# Binder design against deazaflavin-dependent nitroreductase

Target, deazaflavin-dependent nitroreductase from Actinomycetota: MPIPPQSLVADNVAKRGIGKFAFTPVGQWLLRNLSPRVDPPLIRLTHGRVSSIGPWPRFLLLTHTGAKSGIERVTPLLYFTDGDRVILVASNYGGSRHPSWYHNVKANPTVRLYGKGIDGEFRGEELTGADRDRLWTTAKEWLPGYETYDAWSGDRRIPLLGFTAVD

Starting binder: MKYTELEKEALKFMKFFVEEYEKNPEELAKQFAEDYEDFSIKEGEAALLLSFIMKKLTWSSLRGEKYEPPKTIEEFVEFVKSLI

Predicted starting complex, target first:
Amino acid sequence: MPIPPQSLVADNVAKRGIGKFAFTPVGQWLLRNLSPRVDPPLIRLTHGRVSSIGPWPRFLLLTHTGAKSGIERVTPLLYFTDGDRVILVASNYGGSRHPSWYHNVKANPTVRLYGKGIDGEFRGEELTGADRDRLWTTAKEWLPGYETYDAWSGDRRIPLLGFTAVD
Amino acid sequence: MKYTELEKEALKFMKFFVEEYEKNPEELAKQFAEDYEDFSIKEGEAALLLSFIMKKLTWSSLRGEKYEPPKTIEEFVEFVKSLI
């Protein structure tokens, strides 16, 4: 399944403003407190074009199953692409713990993704070694705010997960 | 202190986008939604207004104030100027 590419290059003043905003405490506040309620309907209604942060960068909806509860959850997430893979960064805003969706995907790796040109089942896999390091370097070059998350996360190495379409 | 640190940050970014809008309104709308293929200026303005709706929602939530979404970009501009 061809995936519309997204790289996170901020190549104009508006995008640089959005990128700076998103990695600040106020941007993180929006993403933690408003996005979970606002973005699922907003992303669905706009077919993945617009989120609460704006029309760039694109967010997707990850539907994942609680590892202990079994309850389905929908989480809006920033993504980028690497060929036919969707890449999700388990940054947890630089926190010292992995986000719950990371644990849920590790327990139940077949998930649903919904976004611009993305609608279906995907299998998630944690990236390791040189592959992970290459993509993490690229992500930090695109969005320098990830460097801040790297510094804040302490001894926790931020996981990157690659998602490939099922069939 | 008149505003908390988070409120100062929110105001800083609202002011940034208002200033960019006032420099060249059509240009900001274009840049704001540049990744859409056949993007019209009206679609860019709608995306910009939606972003401003969300920025004001963030401000009102931080302040604990009643949220009244802006109906136009110009209403958001006037709102931000009233805070300076």

All structures and binding outcomes here are predictions from modeled complexes, not measurements.

## Binder helices 2 and 3

Together, E34N, M54Y and L62V in the binder were predicted to strongly disfavor binding, so the starting sequence remained the working design. E34 had hydrogen-bonded to target N12, M54 had rested against target L34, V38 and S52, and L62 against target W29. The variant had no reliable modeled placement. A rigid tyrosine may have crowded the methionine's site, but no mutation was tested alone.

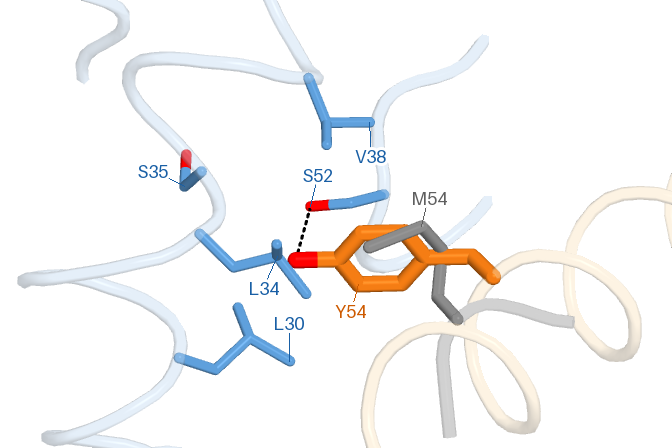
M54Y beside target L30, L34, V38 and S52, with the old side chain gray, the new one orange and target residues blue. The close-ups each come from a single predicted structure, whose polar contacts are dashed; the discussion ignores those that don't recur across predictions.

With F32R, predicted binding worsened greatly. F32, on helix 2, had covered target A14, I18 and P55, and with arginine the binder could not be placed with confidence. This nonpolar patch probably could not accommodate a charge.

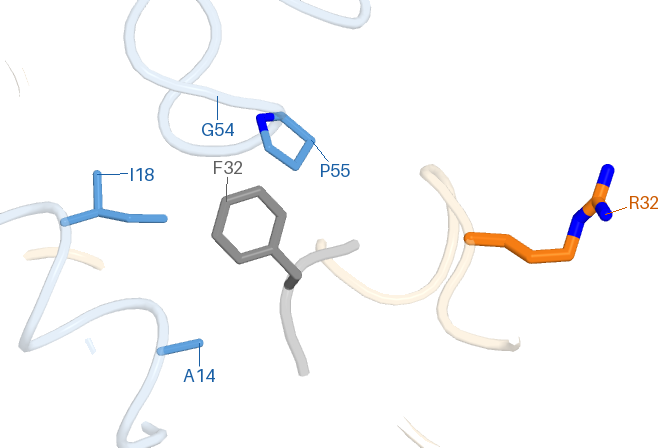
F32R laid onto the earlier design's pose, near target A14, I18, G54 and P55.

The S61W variant was predicted to perform worse than the working design. Tryptophan on helix 3 met target W29, as serine had, and found no new partner. Binder Q31 also lost its hydrogen bond to the backbone of target V13. The added bulk apparently bought nothing.

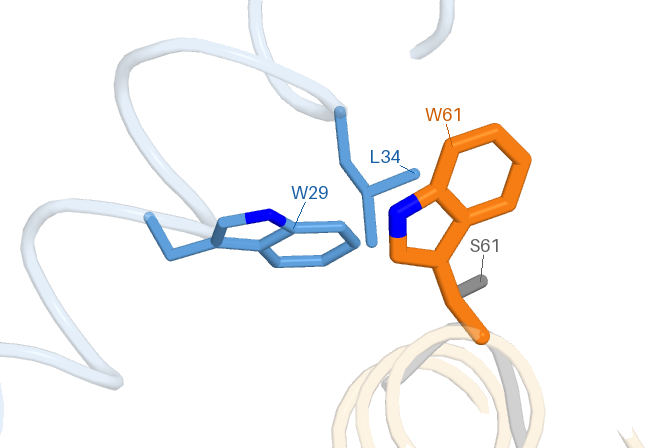
S61W with target W29 and L34.

S51Q, on helix 3, favored modeled binding and entered the working design. Serine had only grazed target I53, and glutamine grazed I53 and G54. Elsewhere, binder D38 gained a salt bridge to target K116 and binder F39 reached target P55, while binder Y36 left target R49. The longer side chain may have helped by shifting how the binder sat.

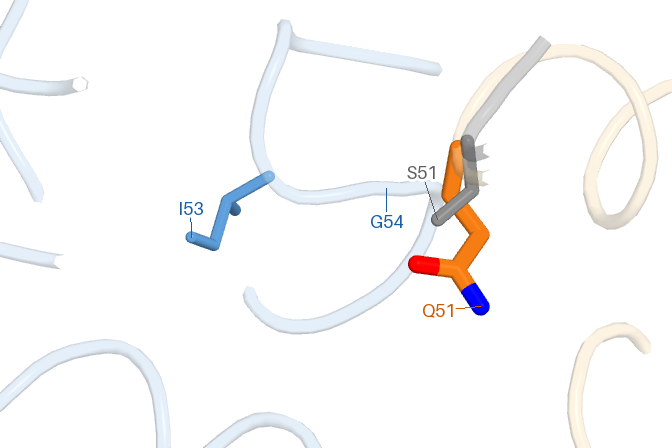
S51Q with target I53 and G54.

Combining D35L, K55F and S61E improved predicted binding, and all three were carried forward. D35 had paired with target K15 but lay near the like charge of target D11. Leucine instead nestled among target V9, A14, K15, P55 and W56. F55 met target F21, as lysine had, while E61 kept target W29, reached L34 and formed a salt bridge with R37. Better nonpolar packing and the new charge pair could each have contributed.

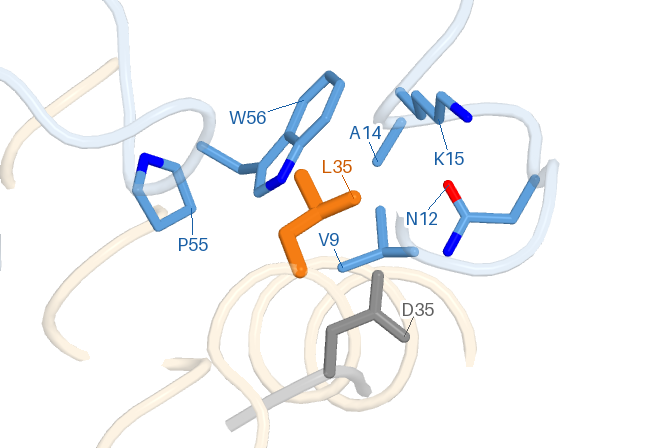
D35L, with the old binder laid onto the new pose, among target V9, A14, K15, P55 and W56.

## Helix 1 and the region around the binder loop

The variant with L6F, F39D and Q51I performed far worse in prediction. F6, on helix 1, kept leucine's partners, target P25, V26 and W29. In the loop, aspartate gave up F39's contacts with target R49 and V50. Q51 had by now been hydrogen-bonding to the backbone of target S52 and G54, which isoleucine's side chain could not do. Either loss may have mattered.

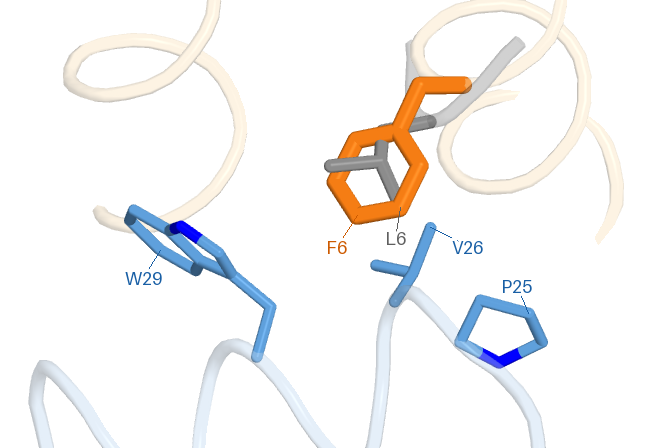
L6F with target P25, V26 and W29.

Y36Q, E37F and M54Q were jointly predicted to disfavor binding heavily. Q36 retained target P55 but lost R49 and V50, and F37 found no lasting partner. Q54 kept target S52 while losing L30, L34 and V38. Putting a polar amide against that hydrophobic patch was a plausible cause.

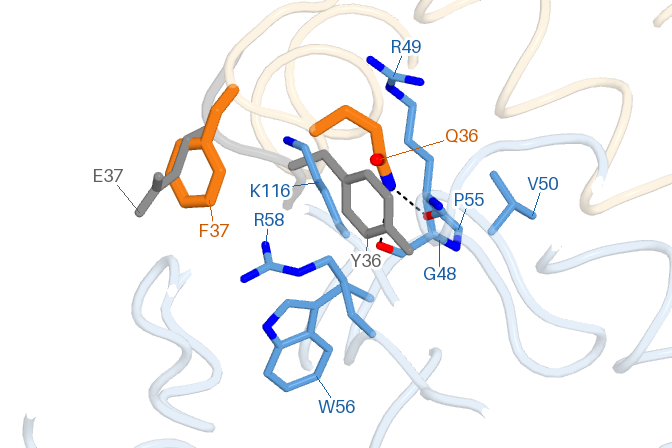
Y36Q and E37F near target R49, V50, P55, W56 and R58.

Under F16T, E34K and Y36N, predicted binding roughly held, and the working design stayed unchanged. T16 lost target V13, K34 made no stable contact where glutamate had brushed target V9 and N12, and N36 only skimmed target P55 and R58. These positions seemed tolerant, although new contacts from binder F39 and A47 to target P55 may have compensated.

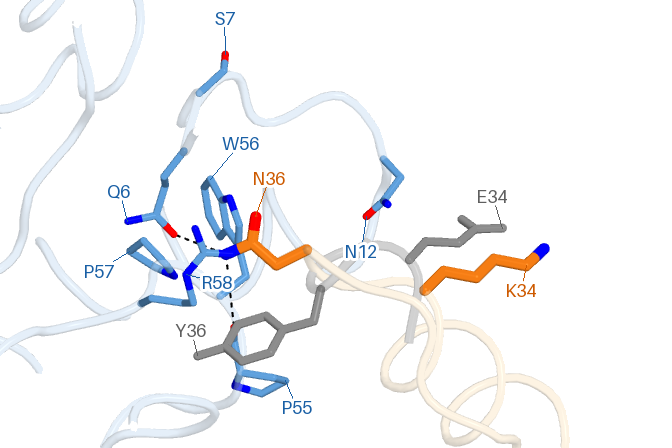
Y36N and E34K near target N12, P55, W56 and R58.

The E9D variant was predicted to perform on par with the working design and was not adopted. The shorter acid on helix 1 lost target P25 but still touched V26 and hydrogen-bonded to its backbone. Glutamate's extra reach seemed dispensable.

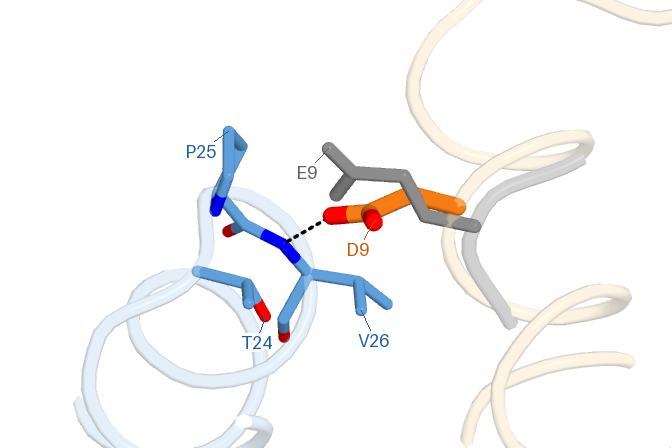
E9D with target T24, P25 and V26.

## Contacts along the target's N-terminal helices

A10Y, M54T and E61Y together strongly disfavored modeled binding. Y10 reached target F21 and L30, but binder L6 lost target P25 and binder F13 lost target K20 and T24, suggesting that the ring displaced helix 1. T54 lost methionine's hydrophobic partners. Y61 gave up target W29 and exchanged the salt bridge to R37 for a hydrogen bond. Any of these could have been costly.

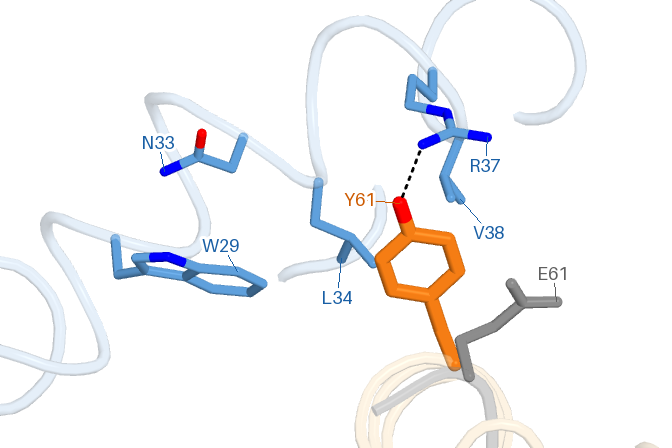
E61Y, with the old binder laid onto the new pose, near target W29, L34 and R37.

Predicted binding worsened with Q31N. Glutamine on helix 2 had hydrogen-bonded to target N12 through its own backbone, and to the backbone of target V13 and A14. Asparagine merely rested against N12. Being one carbon shorter, it probably could not reach those backbone groups.

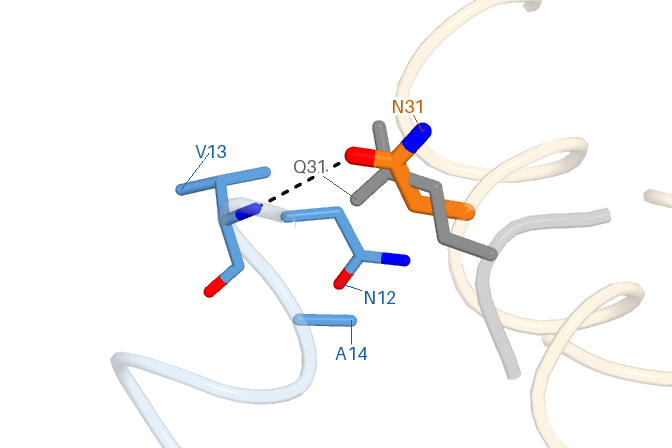
Q31N with target N12, V13 and A14.

The L6R, A10G and F55Y variant was expected to perform far worse than the working design. R6 kept leucine's partners, and G10, like alanine, hardly touched target V26. Y55 left target F21, and binder E9 lost its hold on target V26. Glycine may have loosened helix 1, or the new hydroxyl may have suited a nonpolar site poorly.

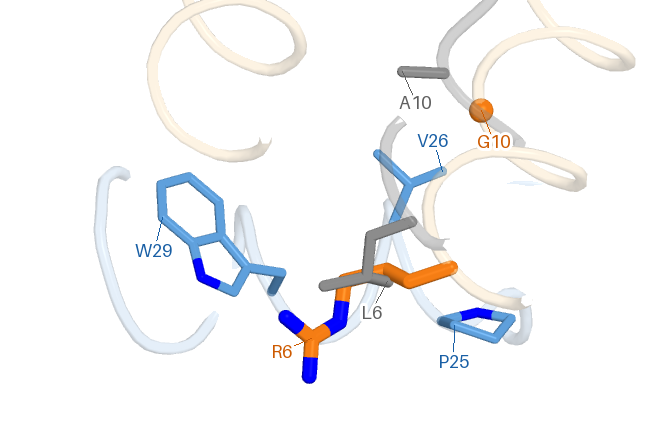
L6R and A10G near target P25, V26 and W29.

The set F13H, Q51H and M54L was predicted to disfavor binding. H13 kept target F21 but lost K20 and T24. H51 lacked glutamine's hydrogen bonds to the target backbone, and L54 retained only target S52. Leucine's lost contacts suggested that position 54 needed methionine's reach as well as its hydrophobicity, although the mutations were not separated.

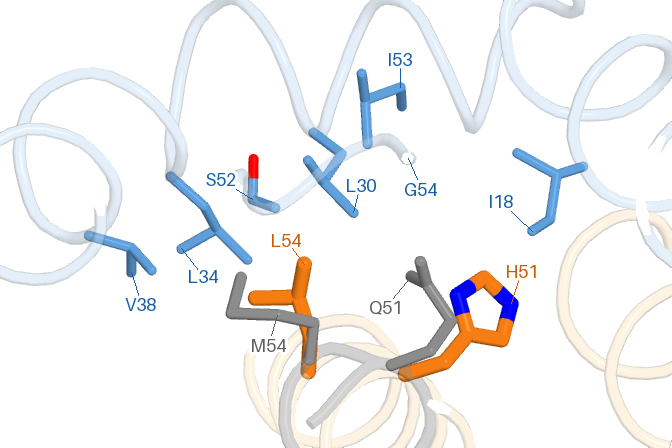
M54L and Q51H among target I18, L30, L34, V38, S52 and G54.

With E9G, A10L and F13Y, all on helix 1, predicted binding improved, and the trio joined the working design. G9 gave up the hydrogen bond to the backbone of target V26. L10 lay against target F21 and V26, where alanine had scarcely reached, and Y13 preserved phenylalanine's contacts with target K20, F21 and T24. Leucine filling a gap was a plausible but unisolated explanation.

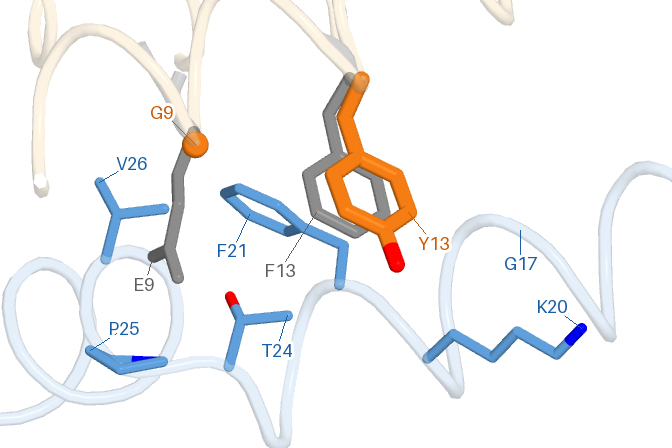
F13Y and E9G near target K20, F21, T24, P25 and V26.

## Helix 2 and the surface around target W29

In this new background, the Q31N variant again performed worse in prediction. Asparagine kept its contact and main-chain hydrogen bond with target N12 this time, yet still lost the bonds to the backbone of V13 and A14. That shared loss pointed to glutamine's length as the important feature.

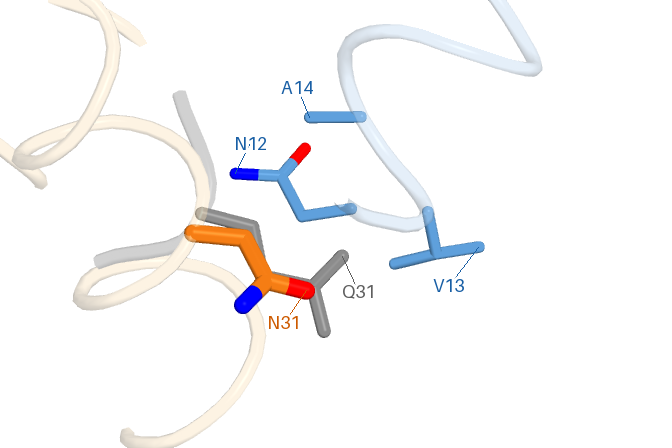
Q31N in the updated binder, with target N12, V13 and A14.

L10Y, L35Y and L50F collectively disfavored predicted binding by a wide margin. Y10 added target L30, but binder L6 and Y13 shed contacts with target P25, K20 and T24, echoing the earlier tyrosine at this position. Y35 hydrogen-bonded to the backbone of target W56 while leaving A14 and K15. F50 kept target V50 but lost L42. The rings may have been too large for sites that fitted leucine.

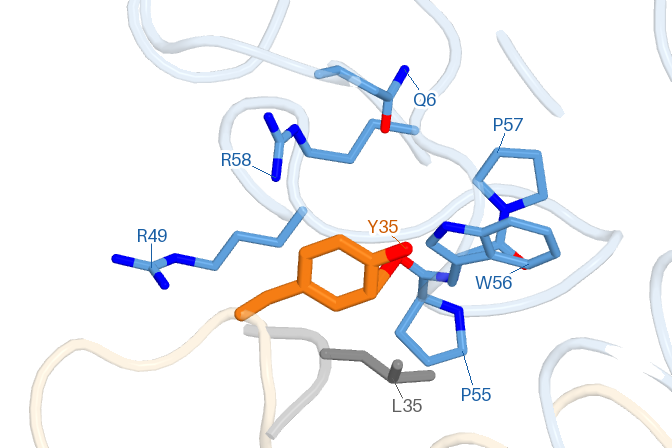
L35Y, with the old binder laid onto the new pose, near target P55, W56 and R58.

T58V, on helix 3, made predicted binding much worse. Valine kept target W29 and added L30, while on helix 2, binder Q31 and E34 lost hydrogen bonds to target N12 and binder L35 lost target A14. The local contacts did not explain so large a drop.

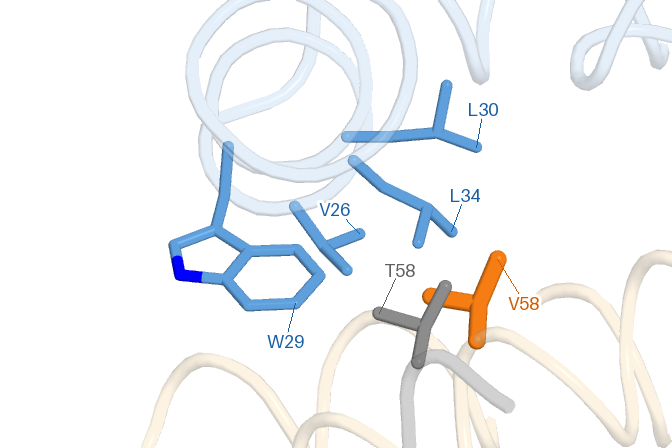
T58V with target V26, W29, L30 and L34.

## What this target wants from a binder

The best design carried E9G, A10L, F13Y, D35L, S51Q, K55F and S61E. It had a confidently modeled interface and was predicted to bind far better than the start.

Final binder: MKYTELEKGLLKYMKFFVEEYEKNPEELAKQFAELYEDFSIKEGEAALLLQFIMFKLTWSELRGEKYEPPKTIEEFVEFVKSLI

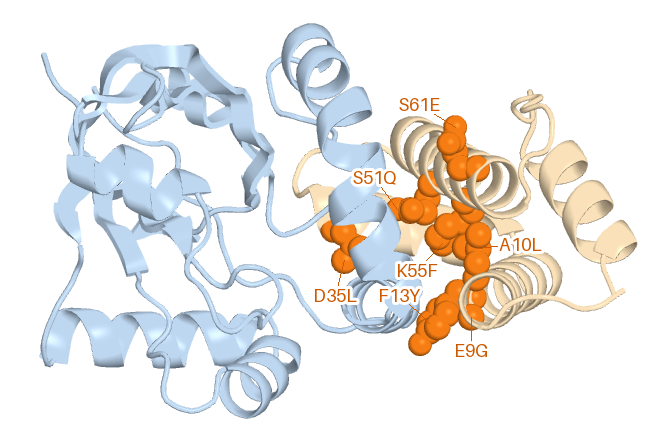
The final complex, with the target pale blue, the binder pale orange and side chains that differ from the start as orange spheres.

The predictions favored broad nonpolar coverage with a few well-placed polar groups. Single mutations gave the clearest guidance: phenylalanine at binder position 32 against target A14 and I18, glutamine at 31 to reach the backbone of target V13 and A14, glutamine at 51 near target G54, and threonine at 58 beside target W29.

Evidence from combined mutations was less certain. It favored leucine at binder positions 10 and 35, phenylalanine or tyrosine at 13 and phenylalanine at 55 against target F21, and glutamate at 61 opposite target R37. Every variant that replaced binder M54 fared worse in prediction, though each carried other mutations. Binder positions 9, 16, 34 and 36 appeared more forgiving.

The predictions argued against arginine at binder position 32, a shorter amide at 31, valine at 58 and tryptophan at 61, and more tentatively against large rings at 10, 35 and 50.